# Fitting a nanobody to an acidic helical face of an endoglucanase

An exposed helix that mixes carboxylates with nonpolar side chains poses a chemical problem. A binder must cover the nonpolar patches without stripping water from charged groups and leaving them unpartnered. The target here, a sequence from a Clostridium endoglucanase, presented such a surface to a nanobody. All structures and effects on binding described below were computed, and are plausible estimates rather than measurements.

Target sequence: MCIDVICAAFLHISHLDDFDISFLKEYLNIETNQIVENIITIMGASCRIQYRNIISNYLSSDNQNIVDAAEEALETLDFMVQQKER

Starting nanobody: QVQLQESGGGLVQAGGSLRLSCAASGNIPRRNIMGWYRQAPGKEREFVAGITTSGLAMYADSVKGRFTISRDNAKNTVYLQMNSLKPEDTAVYYCAVYILEDIEEGTYTDYWGQGTQVTVSS

Residues are numbered sequentially along each chain, not by an antibody convention. The starting model placed the three binding loops, CDR1 to CDR3, and part of the framework against the target, mainly along its helix from E71 to Q83. Every replacement was made in the nanobody, and each variant was compared with the baseline, the best design up to that point.

## Variant 1: I103K

I103K was predicted to be harmful, and the baseline stood. In CDR3, I103 had rested against target L59, E71 and L74, with its backbone hydrogen-bonded to target R52. The lysine variant could not be placed reliably on the target. A positive charge may have been ill suited to a spot beside two leucines and an arginine, despite the nearby glutamate.

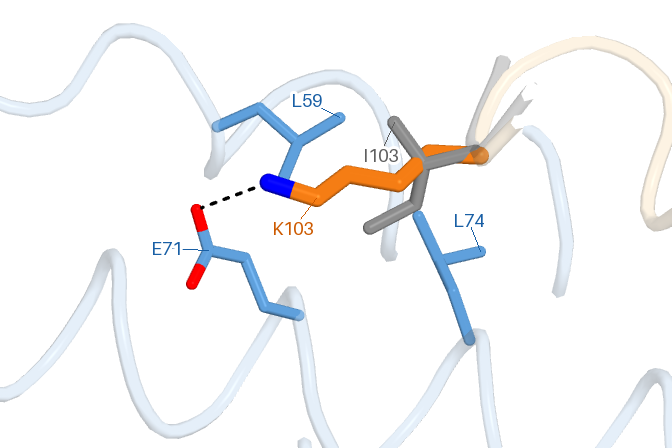
I103K beside target L59, E71 and L74, with the old side chain in gray, the new one in orange and target residues in blue. The close-ups each come from a single predicted structure, whose polar contacts are dashed; the text goes by what most predictions agree on, which may be fewer bonds.

## Variant 2: Y98F/E104D

The calculation disfavored Y98F/E104D, which was dropped. Both CDR3 positions kept their contacts, the ring at 98 with target F79 and the backbone at 104 with target R52. However, nanobody Y108 left target Q82 for F79 and the backbone of E75, while the backbone of nanobody G106 bonded to Q82. This rearrangement may have been costly, but neither replacement could be blamed individually.

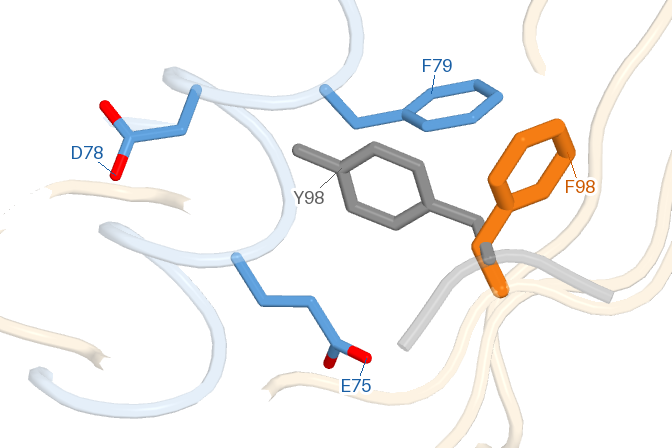
Y98F with target E75, D78 and F79.

## Variant 3: T52S

T52S was predicted to be neutral and was not adopted. Serine kept the hydrogen bond from this CDR2 position to target E72 but lost threonine's additional packing against that residue. The methyl group apparently contributed little.

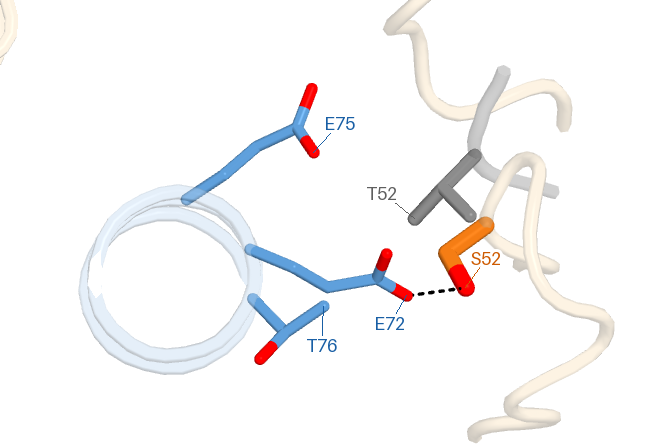
T52S with target E72, E75 and T76.

## Variant 4: S54N/Y98W

S54N/Y98W was predicted to be beneficial and became the baseline. In CDR2, N54 preserved serine's hydrogen bond to target E72 and also lay against it. In CDR3, tyrosine had contacted only target F79, whereas the broader tryptophan also covered E75 and D78 and hydrogen-bonded to Q82. Framework K64 gained a hydrogen bond to target H15. Both new side chains enlarged the contact, so this comparison could not divide the credit.

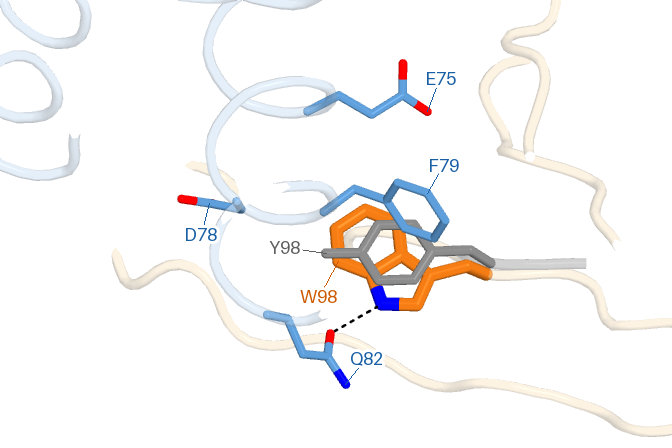
Y98W with target E75, D78, F79 and Q82.

## Variant 5: I103P

The calculation favored I103P, and it was carried forward. Proline kept the backbone hydrogen bond to target R52 and the contact with L59, but gave up isoleucine's contacts with E71 and L74. Nanobody L100 now reached target L74 instead. Proline, nonpolar like isoleucine and unlike lysine, also restricts the backbone, and it may have held CDR3 in a suitable shape.

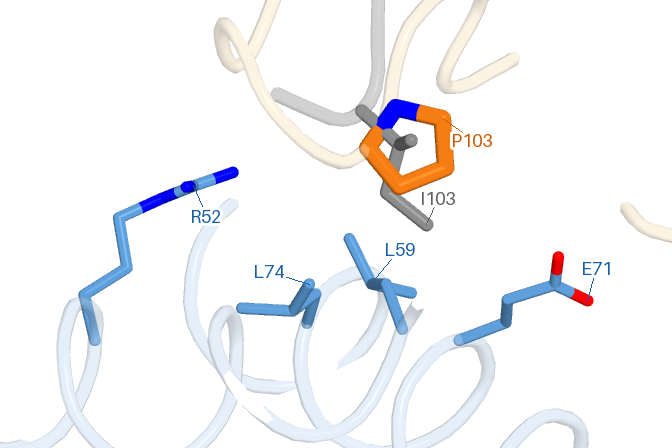
I103P with target R52, L59, E71 and L74.

## Variant 6: R31P

R31P was predicted to be deleterious and was set aside. In CDR1, R31 had lain along target E71 and E75 and formed a salt bridge with E71. Proline retained only the E75 contact, and the backbone bond from nanobody E104 to target R52 disappeared too. Losing a positive charge against this acidic surface was a likely cause, although a change in loop shape may have contributed.

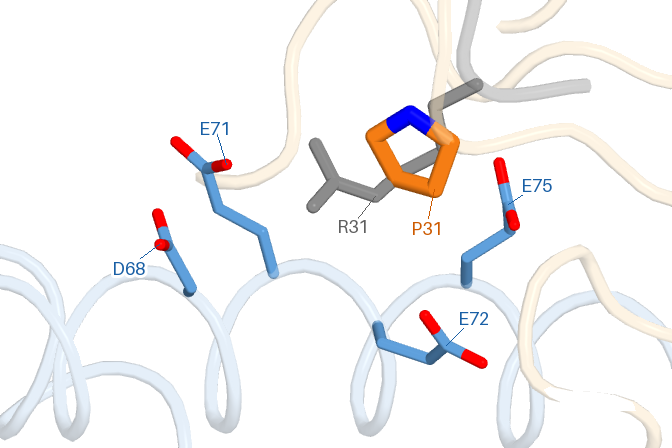
R31P with target D68, E71, E72 and E75.

## Variant 7: I33L/L100V

Together, I33L and L100V were predicted to be very harmful, so neither was kept. In CDR1, L33 touched target E75 and F79 as isoleucine had. In CDR3, the shorter V100 still met E75 but no longer reached L74. Nanobody W98 lost its contacts with target E75, D78 and Q82, and a new salt bridge from nanobody R31 to target D68 did not compensate. These conservative replacements seem to have disturbed a closely fitted cluster, though their separate effects were unknown.

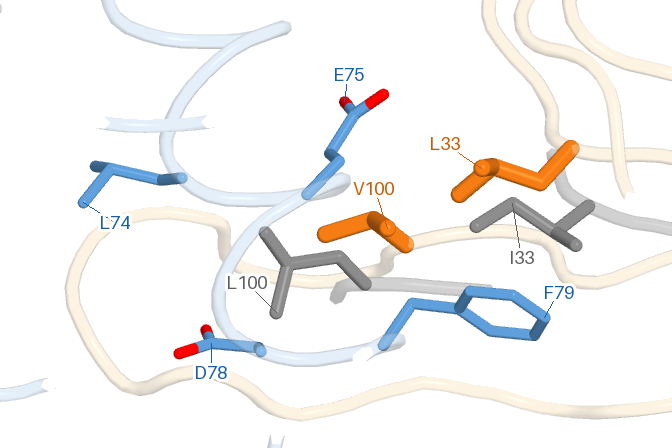
I33L/L100V with target L74, E75, D78 and F79.

## Variant 8: L56M

L56M was predicted to be harmless but no help, leaving the baseline unchanged. Methionine rested against target T76 just as leucine had, suggesting that this CDR2 position accepted either nonpolar shape.

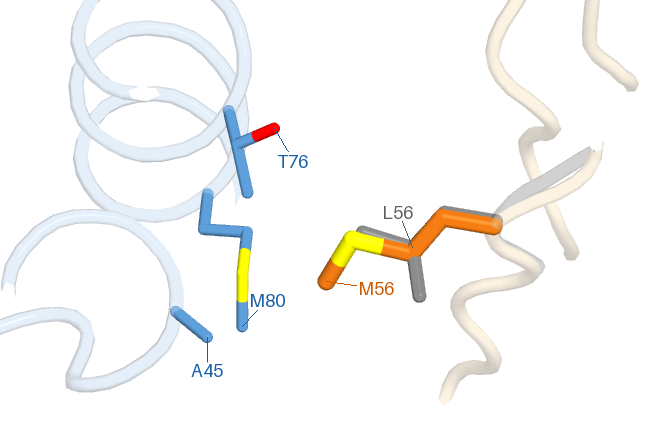
L56M with target A45, T76 and M80.

## Variant 9: N54K

The calculation neither favored nor disfavored N54K, and asparagine stayed. Lysine remained against target E72 and exchanged the hydrogen bond for a salt bridge. An exposed ion pair must repay the cost of partly dehydrating both charges, which may explain the even trade.

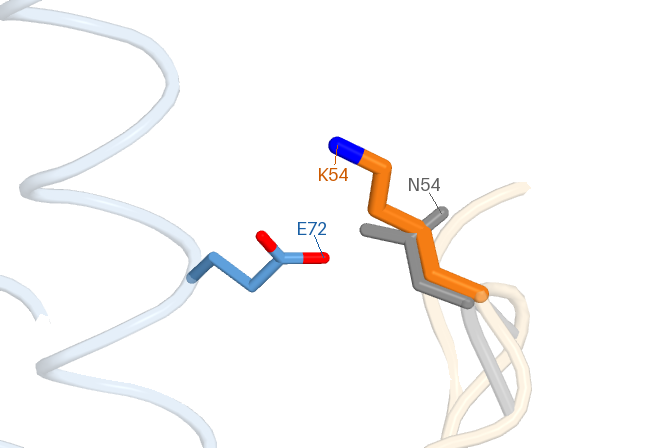
N54K with target E72.

## Variant 10: E104L

E104L was predicted to be neutral and was not retained. Leucine added contact with target L59, while the hydrogen bond to target R52 persisted. That bond came from the CDR3 backbone, so it did not require a glutamate side chain.

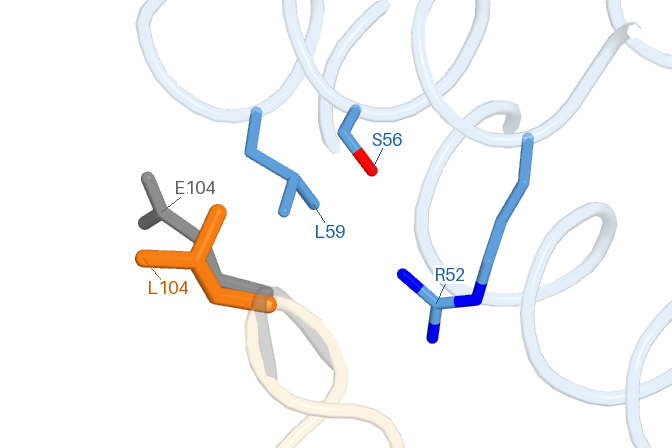
E104L with target R52, S56 and L59.

## Variant 11: W98Y/Y108N

The calculation strongly disfavored W98Y/Y108N, and the baseline was kept. W98 had covered target E75, D78 and F79, and both W98 and Y108 had hydrogen-bonded to target Q82. With both CDR3 side chains made smaller, no dependable binding arrangement emerged, so the new contacts could not be assessed.

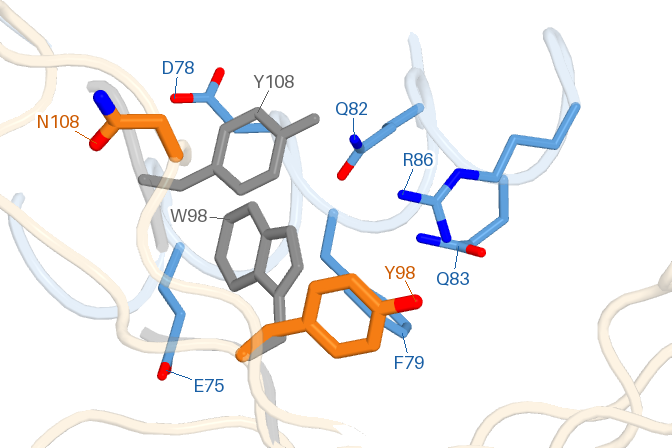
W98Y/Y108N laid onto the earlier design's pose, with target E75, D78, F79, Q82, Q83 and R86.

## Variant 12: W98Y

W98Y alone was predicted to be harmless, though without benefit, and tryptophan remained. Tyrosine kept the contact with target F79 but lost those with E75, D78 and Q82. Tryptophan's extra reach was therefore dispensable in this baseline, a caution against crediting it alone for the gain in variant 4.

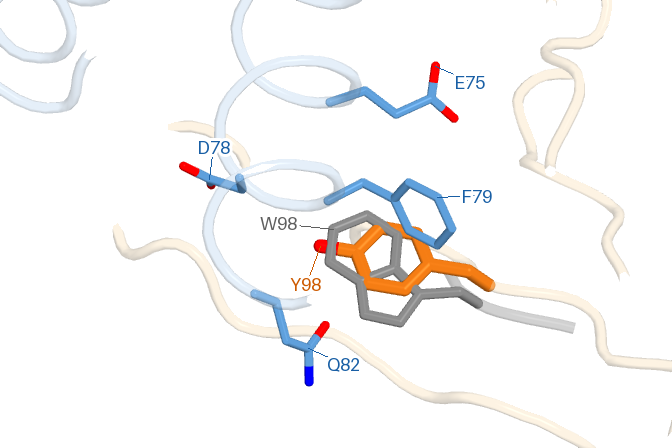
W98Y with target E75, D78, F79 and Q82.

## Variant 13: T52N

T52N was predicted to be helpful and joined the baseline. By this stage, nanobody T52 no longer bonded to target E72 and only grazed E75 and T76. Asparagine restored the hydrogen bond. Its amide extends farther than the hydroxyl of threonine or serine, which probably suited the distance to the carboxylate in this version of the complex.

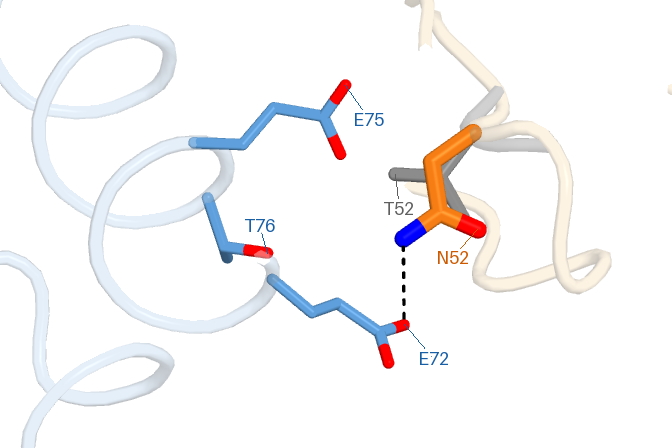
T52N with target E72, E75 and T76.

## Variant 14: Y108N

On its own, Y108N was predicted to be neutral, and it was not adopted. Tyrosine had lain against target Q82 and hydrogen-bonded to it, whereas asparagine hardly reached it. Each half of variant 11 was thus tolerated separately. Nanobody W98 and Y108 may have backed each other up at Q82, although the baseline had since acquired T52N.

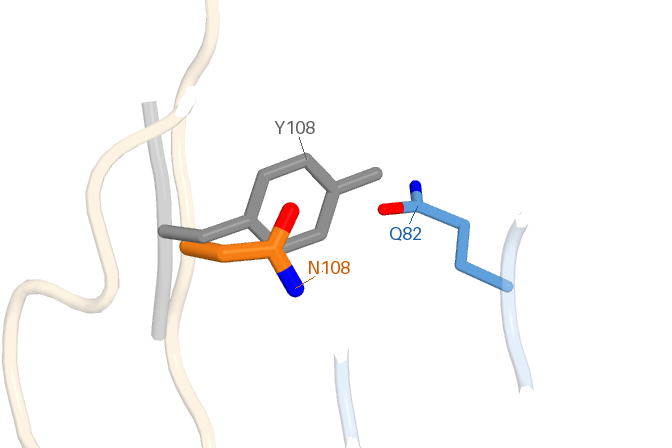
Y108N with target Q82.

## Variant 15: R30N

R30N made no appreciable difference to predicted binding, and arginine stayed. Neither side chain at this CDR1 position made a lasting contact with the target. Unlike neighboring R31, this arginine had no salt bridge to lose.

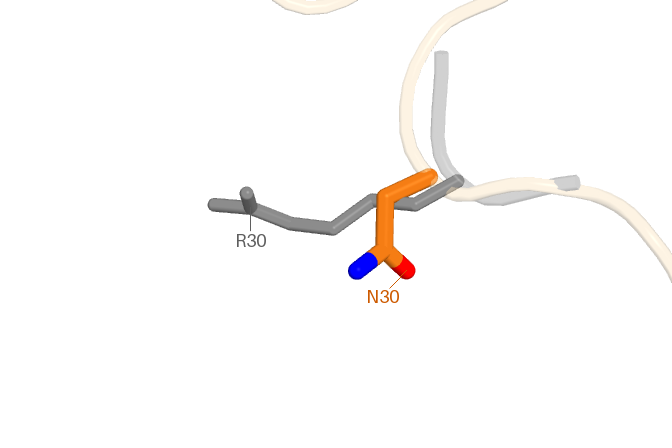
R30N, with no target residue close enough to be drawn.

## Variant 16: L56M

In the baseline containing N52, L56M was again predicted to be neutral and was left out. Leucine now only brushed target T76, while methionine made fuller contact and also reached target A45. The added contact brought no evident advantage.

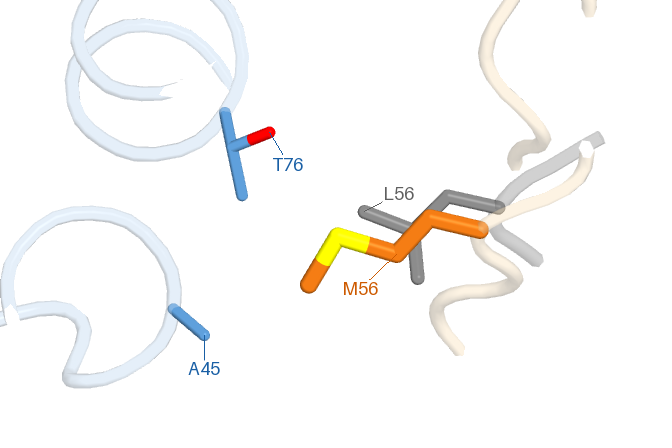
L56M with target A45 and T76.

## Variant 17: M58I

The calculation was indifferent to M58I, so methionine was retained. Both side chains at this CDR2 position lay against target F79 and M80. Nonpolar coverage of the patch seemed to matter more than whether the side chain was straight or branched.

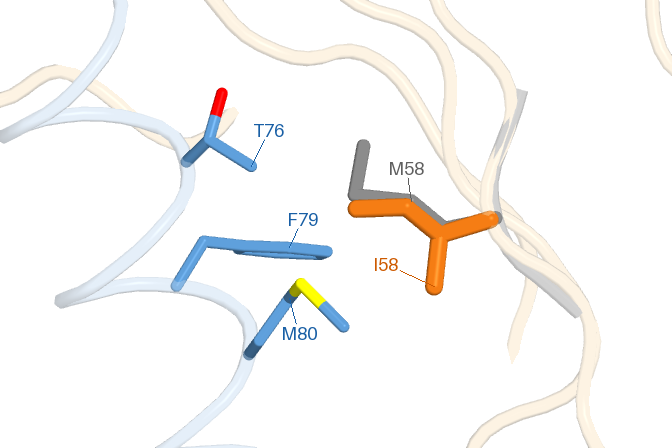
M58I with target T76, F79 and M80.

## Variant 18: N52H

N52H was predicted to be harmful and was discarded. Histidine leaned against target E72 but hydrogen-bonded to E75 instead. Nanobody R31 gained a salt bridge with target E75, while nanobody N32 and I33 lost their contacts with it and N54 stopped packing against E72. The bulkier ring probably upset a polar network that the smaller side chains could fit into.

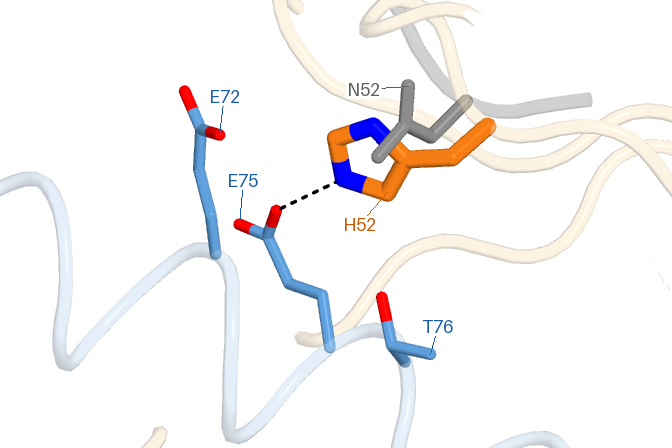
N52H with target E72, E75 and T76.

## The resulting design

The best design was variant 13, carrying T52N/S54N/Y98W/I103P. The calculation favored it by a large margin over the starting nanobody, although confidence in its modelled interface was only moderate.

Final nanobody: QVQLQESGGGLVQAGGSLRLSCAASGNIPRRNIMGWYRQAPGKEREFVAGINTNGLAMYADSVKGRFTISRDNAKNTVYLQMNSLKPEDTAVYYCAVWILEDPEEGTYTDYWGQGTQVTVSS

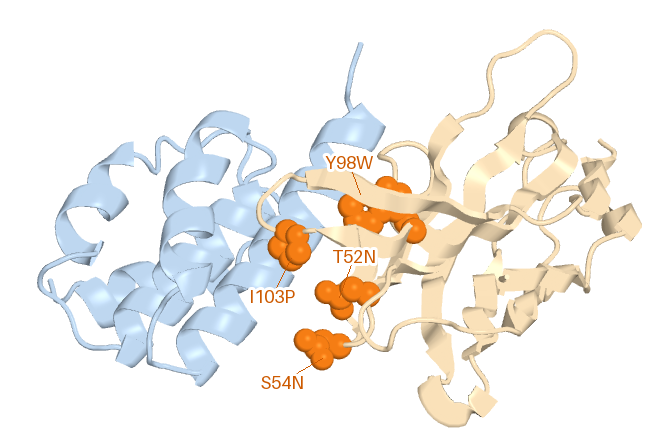
The whole final complex, with the target in pale blue, the nanobody in pale orange and side chains that differ from the start as orange spheres.

## What this target wants

At the acidic end of the helix, the predictions favored well-placed polar partners: nanobody R31 for target E71, and N52 and N54 for target E72. Lysine served equally well at 54, whereas proline at 31 and histidine at 52 were disfavored.

Farther along, the favored design covered target L74, F79 and M80, and the flank of E75, with nanobody I33, F47, M58, W98 and L100. Framework Y37 bonded to target Q83, although it and F47 were never varied. The calculation accepted isoleucine at 58 and tyrosine at 98, but argued for keeping I33 and L100 as a pair and at least one of W98 and Y108 against target Q82.

Near target R52 and L59, the predictions favored proline at nanobody position 103, with backbone hydrogen bonds from 103 and 104 to R52. Lysine at 103 and the Y98F/E104D combination were choices to avoid. Nanobody positions 30 and 56 tolerated the replacements tried, as did 104 with leucine, and extra contact at 56 or 104 did not improve predicted binding.